# Designing a minibinder against an F5/8 type C domain-containing protein

The target is an F5/8 type C domain-containing protein from Actinomycetes.

Target sequence: MASGASCTVNVTFTPSATGTRTGTLSVASDDPAGPLTVALTGTGGSAPVTNLAQGRPVTETSHTDVYGAGNAVDGNAGTYWESAGNAFPQSITVDLGSSVAVGRVVMKLPPSAAWGARTQTVAVLGSTDGTSYTTVSGAAPRAFDPATGNLATITFPATTRRYLRLTFTANTGWPAGQLSEFEVYAQ

Starting binder sequence: SIQEFLRENKELINKPLKFITPDGKEVEGIITVASVSEDGKYENPKLKVGKAEYSVKGIAFNEETNSYRLRLADANGYKMRFVFKL

In silico complex, binder last:
Amino acid sequence: MASGASCTVNVTFTPSATGTRTGTLSVASDDPAGPLTVALTGTGGSAPVTNLAQGRPVTETSHTDVYGAGNAVDGNAGTYWESAGNAFPQSITVDLGSSVAVGRVVMKLPPSAAWGARTQTVAVLGSTDGTSYTTVSGAAPRAFDPATGNLATITFPATTRRYLRLTFTANTGWPAGQLSEFEVYAQ
Amino acid sequence: SIQEFLRENKELINKPLKFITPDGKEVEGIITVASVSEDGKYENPKLKVGKAEYSVKGIAFNEETNSYRLRLADANGYKMRFVFKL
């Protein structure tokens, strides 16, 4: 190429996985400094993430009134499960149908001003047989704030489980476990 | 039922009451009805809390706590319950 000339190269970067990915484009030339390299970055899009818990069988240690555990897996953040009051610990358990890899739980409350900010102390337990449970994520305060959608996300290293259990031991807003959606994701 | 409750407690309609919200806060609210039909049915009961308005979907009594649970929905259909005592 003549000195001072330019050309345009159209580049398409197609990441093979989700998240930030990097690559390198090398353009061969007769420049004695070697090939021109350009670092590429891009964010991979993924197929829609599937909530593995939606519509699945669910059990509970208790519930209040009409607020049964089925409301946590109906895909409607406007319905909710509430455990018996003043009786911690309380649990809700979903049967994912088979042992699958899981890495993320999203808990929701109705996104309404009447559902003001609160903290629920929640552990995630998992099982492959429905009777022997081990800790997936230890009990910790999980903040719910309607200003940011009234949801709390728990991530953990991928583990293969058929059953996931949320065990509630405290709630700064009401002395019961409360949950409008129990969402489960592979990642 | 909400009809039985209103019939037995008609003096509470349009009177301030204290309620406990799903986040444990105490608020003052008023149970209202749109009308009373010729056969005595209380039409379209609502709970008003300041400028907020909730449709009353039902009521339940909790014998362990001696309290009522008022089953509500907001304008977006989001469910909640407020607790109160007489």

Every structure and binding effect described here is computed rather than measured.

## Round 1: Arg71Tyr

Binder Arg71, in strand 7, forms a salt bridge with target Asp65 and rests against Val66. Compared with the starting design, does the Arg71Tyr version have improved predicted binding?

Result: No, predicted binding declines, and the mutation is dropped. No reliable bound arrangement emerges, plausibly because neutral tyrosine cannot replace the charge pairing with Asp65.

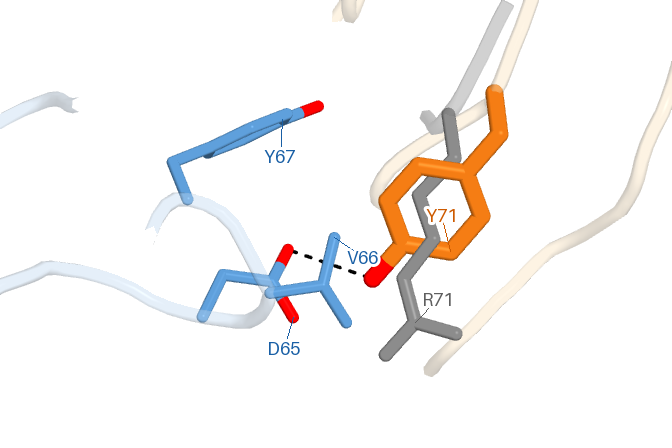
Arg71Tyr near target Asp65, Val66 and Tyr67, with the old side chain gray, the new one orange and target residues blue. These views use one predicted model apiece and draw its polar contacts as dashes; a bond that most other predictions lack is treated as absent in the text.

## Round 2: Asp74Thr

Also in strand 7, binder Asp74 hydrogen-bonds to target Ser112. Does Asp74Thr reduce the binder's predicted affinity?

Result: Yes, modelled affinity seems to decrease, so Asp74 stays. The binder's placement becomes uncertain. Threonine can hydrogen-bond too, but its hydroxyl may be a poor substitute for a charged carboxylate.

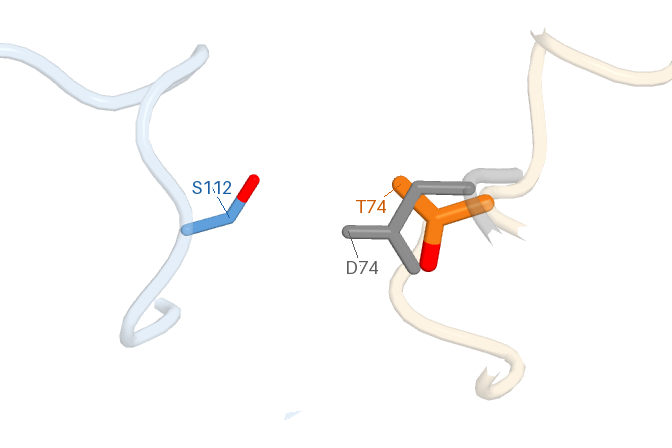
Asp74Thr, overlaid on the earlier design's pose, beside target Ser112.

## Round 3: Asp23Gln

Asp23, in a binder loop, lies against target Gly116 and hydrogen-bonds to its backbone. Is the predicted effect of Asp23Gln on affinity positive, negative or null?

Result: Negative, and the mutation is set aside. The computed complex is poorly defined; the longer glutamine may overshoot the backbone that aspartate reaches.

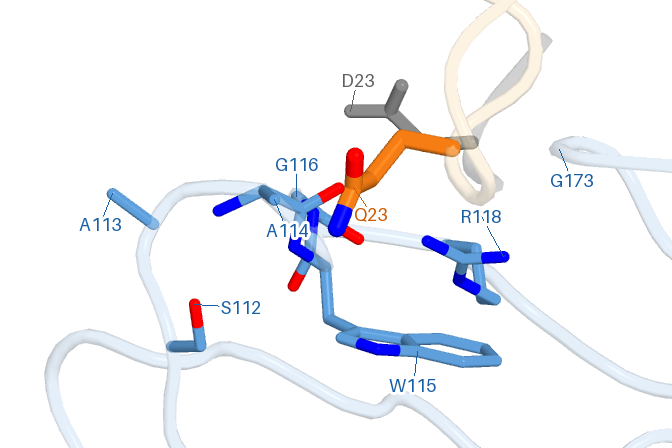
Asp23Gln, superimposed on the earlier design's pose, with target Ser112 through Gly116, Arg118 and Gly173.

## Round 4: Asp23Trp

Suppose Asp23Trp replaces that same aspartate beside target Gly116. Does the design become a poorer binder?

Result: Yes, it is predicted to be a poorer one, and Asp23 remains. No convincing fit is found, perhaps because the bulky indole lacks room so near the target's backbone.

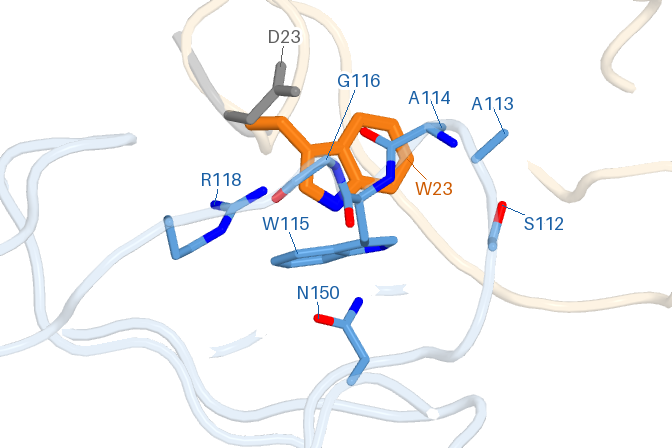
Asp23Trp, laid over the earlier design's pose, with target Ser112 through Gly116, Arg118 and Asn150.

## Round 5: Met80Pro

Binder Met80, in strand 8, nestles against target Ala114 and Trp115. How does predicted affinity change with Met80Pro?

Result: Predicted affinity falls, so methionine stays. The variant has no dependable docking position. Proline lacks both methionine's reach and a backbone NH, so it probably sacrifices packing and distorts the strand.

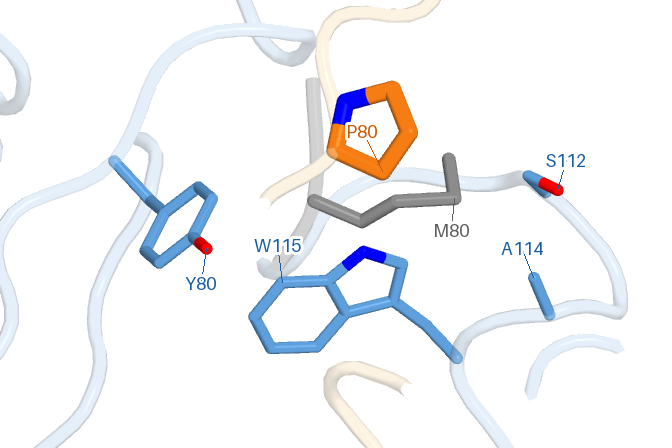
Met80Pro with target Tyr80, Ser112, Ala114 and Trp115.

## Round 6: Ala60Lys

Binder Ala60, in strand 6, only grazes target Asp65. Against the best design so far, does the Ala60Lys version have improved predicted binding?

Result: No, predicted binding is on a par, and alanine is retained. Lysine leans against Asp65 without forming a salt bridge. Binder Arg69 and Arg71 already pair with that aspartate, so another positive charge may add little.

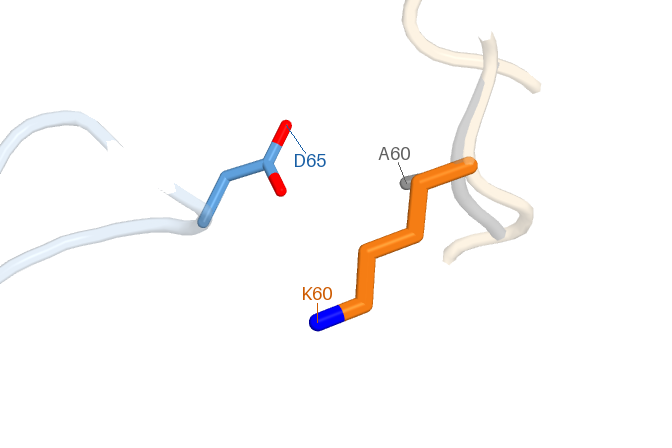
Ala60Lys beside target Asp65.

## Round 7: Pro22Trp

The binder's loop residue Pro22 sits against target Trp115, while its backbone hydrogen-bonds to target Arg118. Does Pro22Trp reduce predicted affinity?

Result: Yes, computed affinity seems to decrease, and proline stays. The binder cannot be placed with confidence. Proline's compact, rigid ring may shape the loop for these contacts in a way tryptophan cannot.

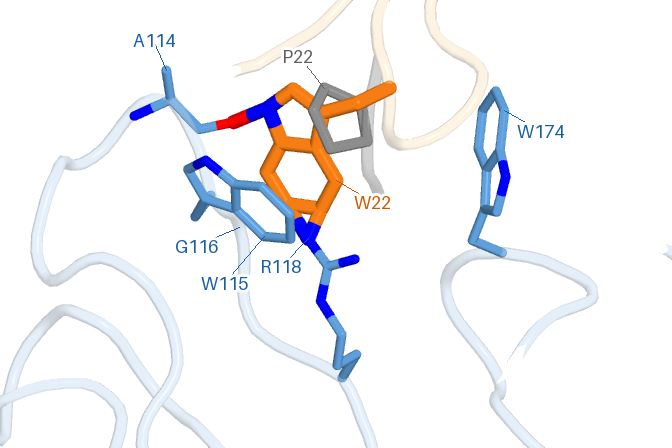
Pro22Trp with target Ala114, Trp115, Gly116, Arg118 and Trp174.

## Round 8: Thr21Trp

Binder Thr21, in strand 1, makes only glancing contact with target Ala114 and Trp174. Is the predicted effect of Thr21Trp positive, negative or null?

Result: Negative, so the mutation is discarded. The modelled complex becomes unreliable. Light contact need not mean spare space, and tryptophan may crowd its neighbours.

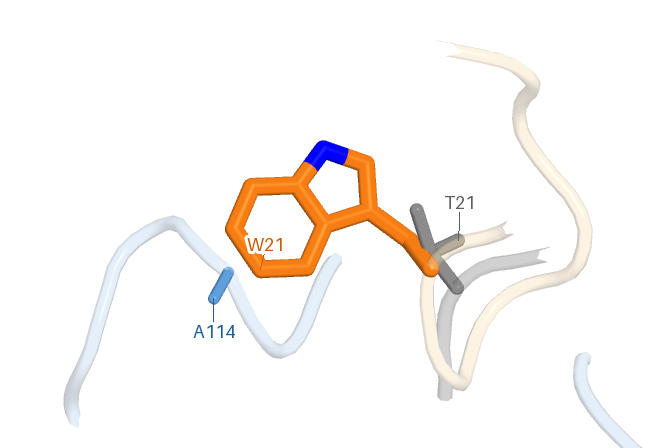
Thr21Trp beside target Ala114.

## Round 9: Arg71Ala

Suppose Arg71Ala trims the binder arginine that pairs with target Asp65 and touches Val66. Does the design become a poorer binder?

Result: Yes, a poorer one by prediction, with no clear binding geometry. Arg71 stays. Since both a large and a small neutral replacement lose ground, its charge and reach probably matter.

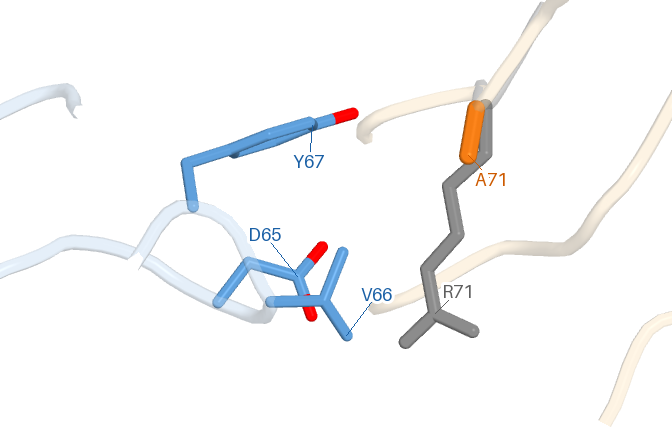
Arg71Ala with target Asp65, Val66 and Tyr67.

## Round 10: Asp23Ala

Asp23Ala removes the binder carboxylate that hydrogen-bonds to the backbone of target Gly116. What happens to predicted affinity?

Result: Predicted affinity rises, making this the best design so far. The Gly116 contacts give way to a hydrogen bond between the backbones of binder Ala23 and target Ala114. A methyl side chain may let the loops settle closer together.

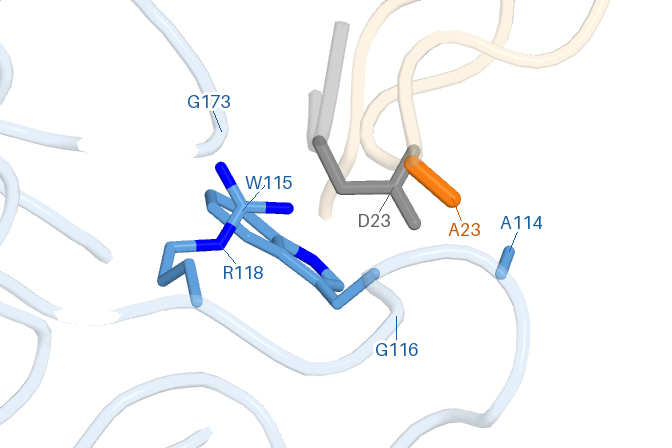
Asp23Ala with target Ala114, Trp115, Gly116, Arg118 and Gly173.

## Round 11: Ala23Met

Binder Ala23 now bonds backbone to backbone with target Ala114. Compared with the best design so far, does the Ala23Met version have improved predicted binding?

Result: No, predicted binding declines sharply, and alanine stays. No trustworthy complex emerges. Although flexible, methionine may be too long to allow the backbones to meet.

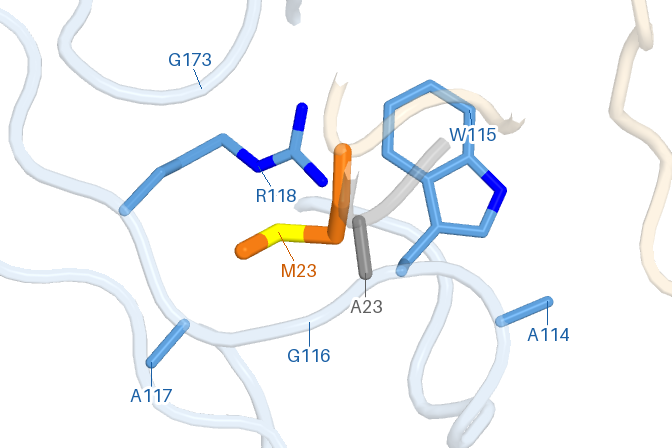
Ala23Met with target Ala114 through Arg118 and Gly173.

## Round 12: Val83Arg

In the best design so far, Val83 of strand 8 just brushes target Trp174. Does Val83Arg reduce predicted affinity?

Result: Yes, modelled affinity seems to decrease greatly, so valine remains. The binder's position is left unresolved. So light a contact hardly explains the loss, though valine may also support the strand better than a long, charged arginine.

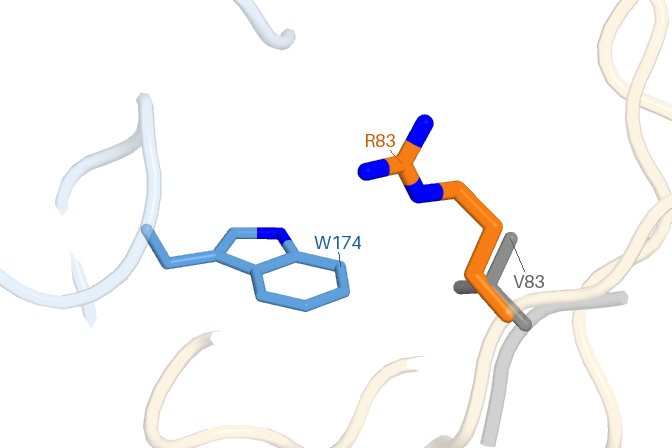
Val83Arg beside target Trp174.

## Round 13: Ala23Val

Ala23Val modestly enlarges the binder loop residue whose backbone bonds to target Ala114. Is its predicted effect on affinity positive, negative or null?

Result: Strongly negative, and the mutation is dropped. The prediction settles on no firm arrangement. Valine branches right next to the backbone, which may crowd the target or disfavor the loop's shape.

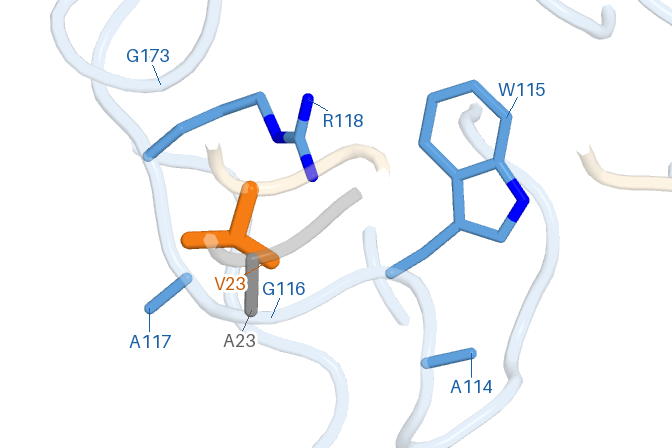
Ala23Val with target Ala114 through Arg118 and Gly173.

## Round 14: Lys79Tyr

Binder Lys79, in strand 8, lies along target Gly78, Thr79 and Tyr80, and its backbone hydrogen-bonds to target Gly78 and Trp115. Suppose Lys79Tyr is present: does the design become a poorer binder?

Result: No, it is predicted to be about as good as before, and lysine is kept. Tyrosine preserves the hydrogen bonds and the packing against Thr79 and Tyr80, suggesting that the backbone does much of the work here.

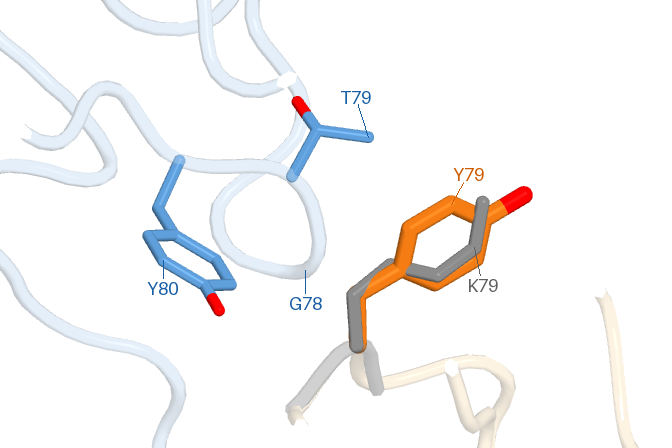
Lys79Tyr with target Gly78, Thr79 and Tyr80.

## Round 15: Asp74Ser

In the best design so far, binder Asp74 only skims target Ser112. What change in predicted affinity follows from Asp74Ser?

Result: Predicted affinity falls steeply, and the docking becomes doubtful. Asp74 stays. Neither serine nor threonine replaces it, which points to a role for the carboxylate that this faint contact does not explain.

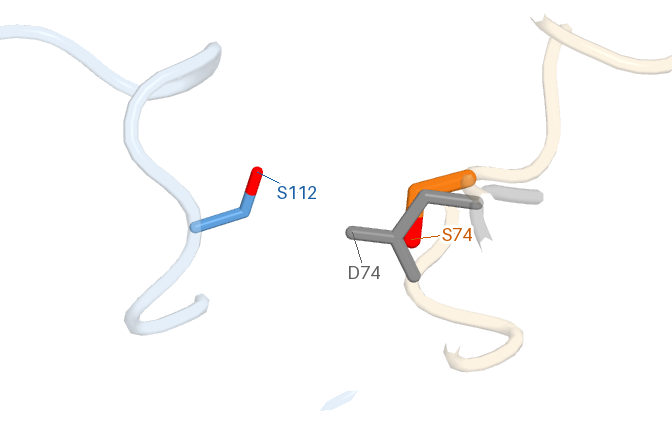
Asp74Ser beside target Ser112.

## Round 16: Ala23Phe

Ala23Phe puts an aromatic ring where the binder's backbone meets that of target Ala114. Does this version improve predicted binding over the best design so far?

Result: No, predicted binding declines severely, and Ala23 is retained. No credible fit appears, consistent with a site too cramped for bulky side chains.

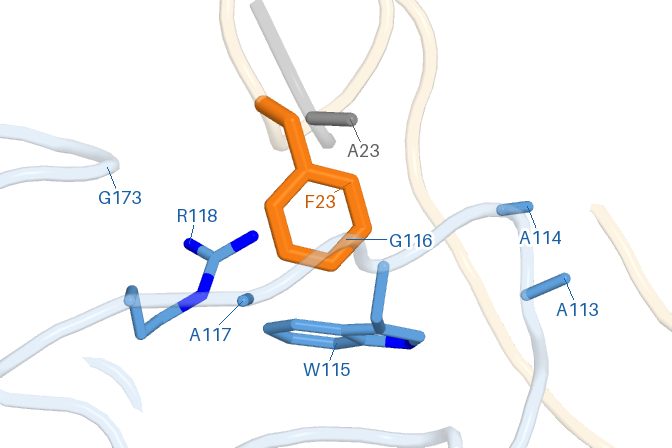
Ala23Phe, overlaid on the earlier design's pose, with target Ala113 through Arg118 and Gly173.

## Round 17: Arg81Val

Binder Arg81, in strand 8, rests on target Tyr67 and Trp174 and forms a salt bridge with target Glu82. Does Arg81Val reduce predicted affinity?

Result: No, computed affinity seems to increase greatly, and Val81 is carried forward with Ala23. Valine keeps only the Tyr67 contact, while binder Arg69 gains a salt bridge to Glu82. A compact, strand-favoring hydrophobic residue probably suits the aromatic surface and may leave Arg69 free to take over the charge pairing.

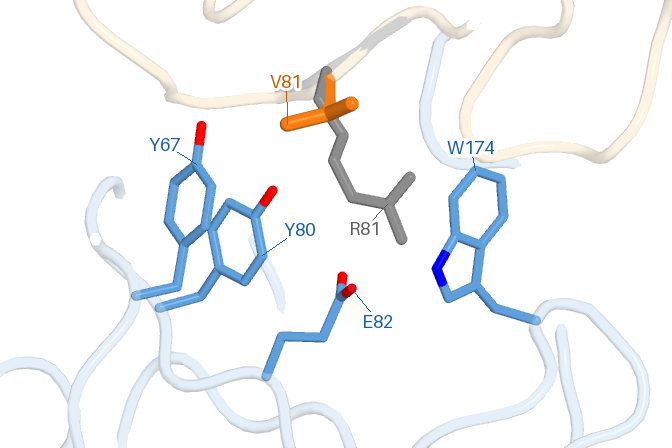
Arg81Val with target Tyr67, Tyr80, Glu82 and Trp174.

## Round 18: Thr21Ser

Thr21Ser removes a methyl group from the binder's strand 1, where threonine lightly touches target Ala114 and Trp174. Is the predicted effect positive, negative or null?

Result: Positive, and the mutation is kept. Serine grazes only Trp174. Elsewhere, binder Tyr54 regains a contact with target Ala114 seen in the starting design, while Ala23 loses a backbone hydrogen bond it had acquired with target Trp115. The smaller residue may allow a subtle repositioning, though this exchange does not clearly explain the predicted gain.

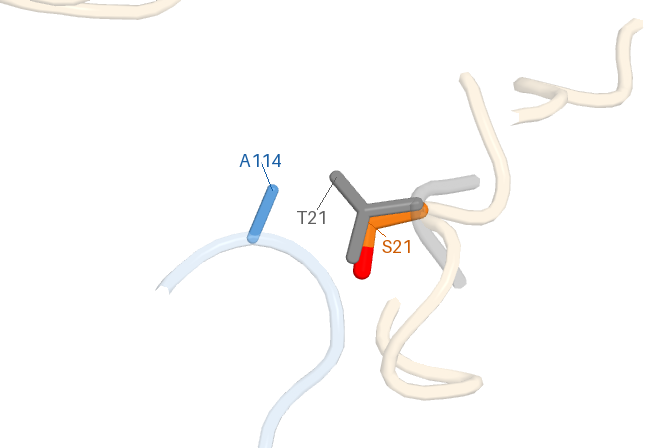
Thr21Ser beside target Ala114.

## What this target wants from a binder

The best design overall combines Thr21Ser, Asp23Ala and Arg81Val. It has a confidently modelled interface and is predicted to bind far better than the start.

Final binder sequence: SIQEFLRENKELINKPLKFISPAGKEVEGIITVASVSEDGKYENPKLKVGKAEYSVKGIAFNEETNSYRLRLADANGYKMVFVFKL

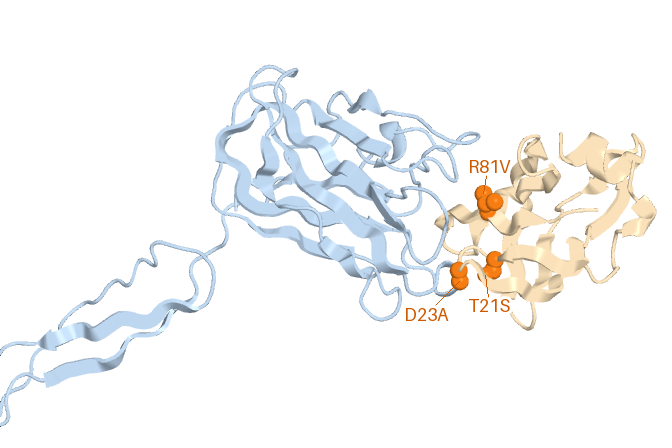
The final complex, with the target pale blue, the binder pale orange and side chains that differ from the start as orange spheres.

On this site, made mostly of target loops, the predictions favor positive charge facing the acidic residues: binder Arg71 pairs with target Asp65, and Arg69 with both Asp65 and Glu82. They favor compact hydrophobic residues facing the aromatics, with binder Val81 on target Tyr67 and Val83 on Trp174. Binder Ile20 also meets Trp174, Tyr54 and Met80 cover target Ala114, and Tyr78 lies across target Gly78, Pro111 and Ser112, although positions 20, 54, 69 and 78 are untested.

The predictions also favor close backbone contact. A small Ser21, a rigid Pro22 and a small Ala23 suit the binder segment that hydrogen-bonds to target Ala114 and Arg118, while binder position 79 makes its backbone bonds with either lysine or tyrosine.

They disfavor bulk at binder positions 21 to 23, even valine at 23, along with neutral replacements for Arg71, proline at 80, arginine at 83, and serine or threonine in place of Asp74.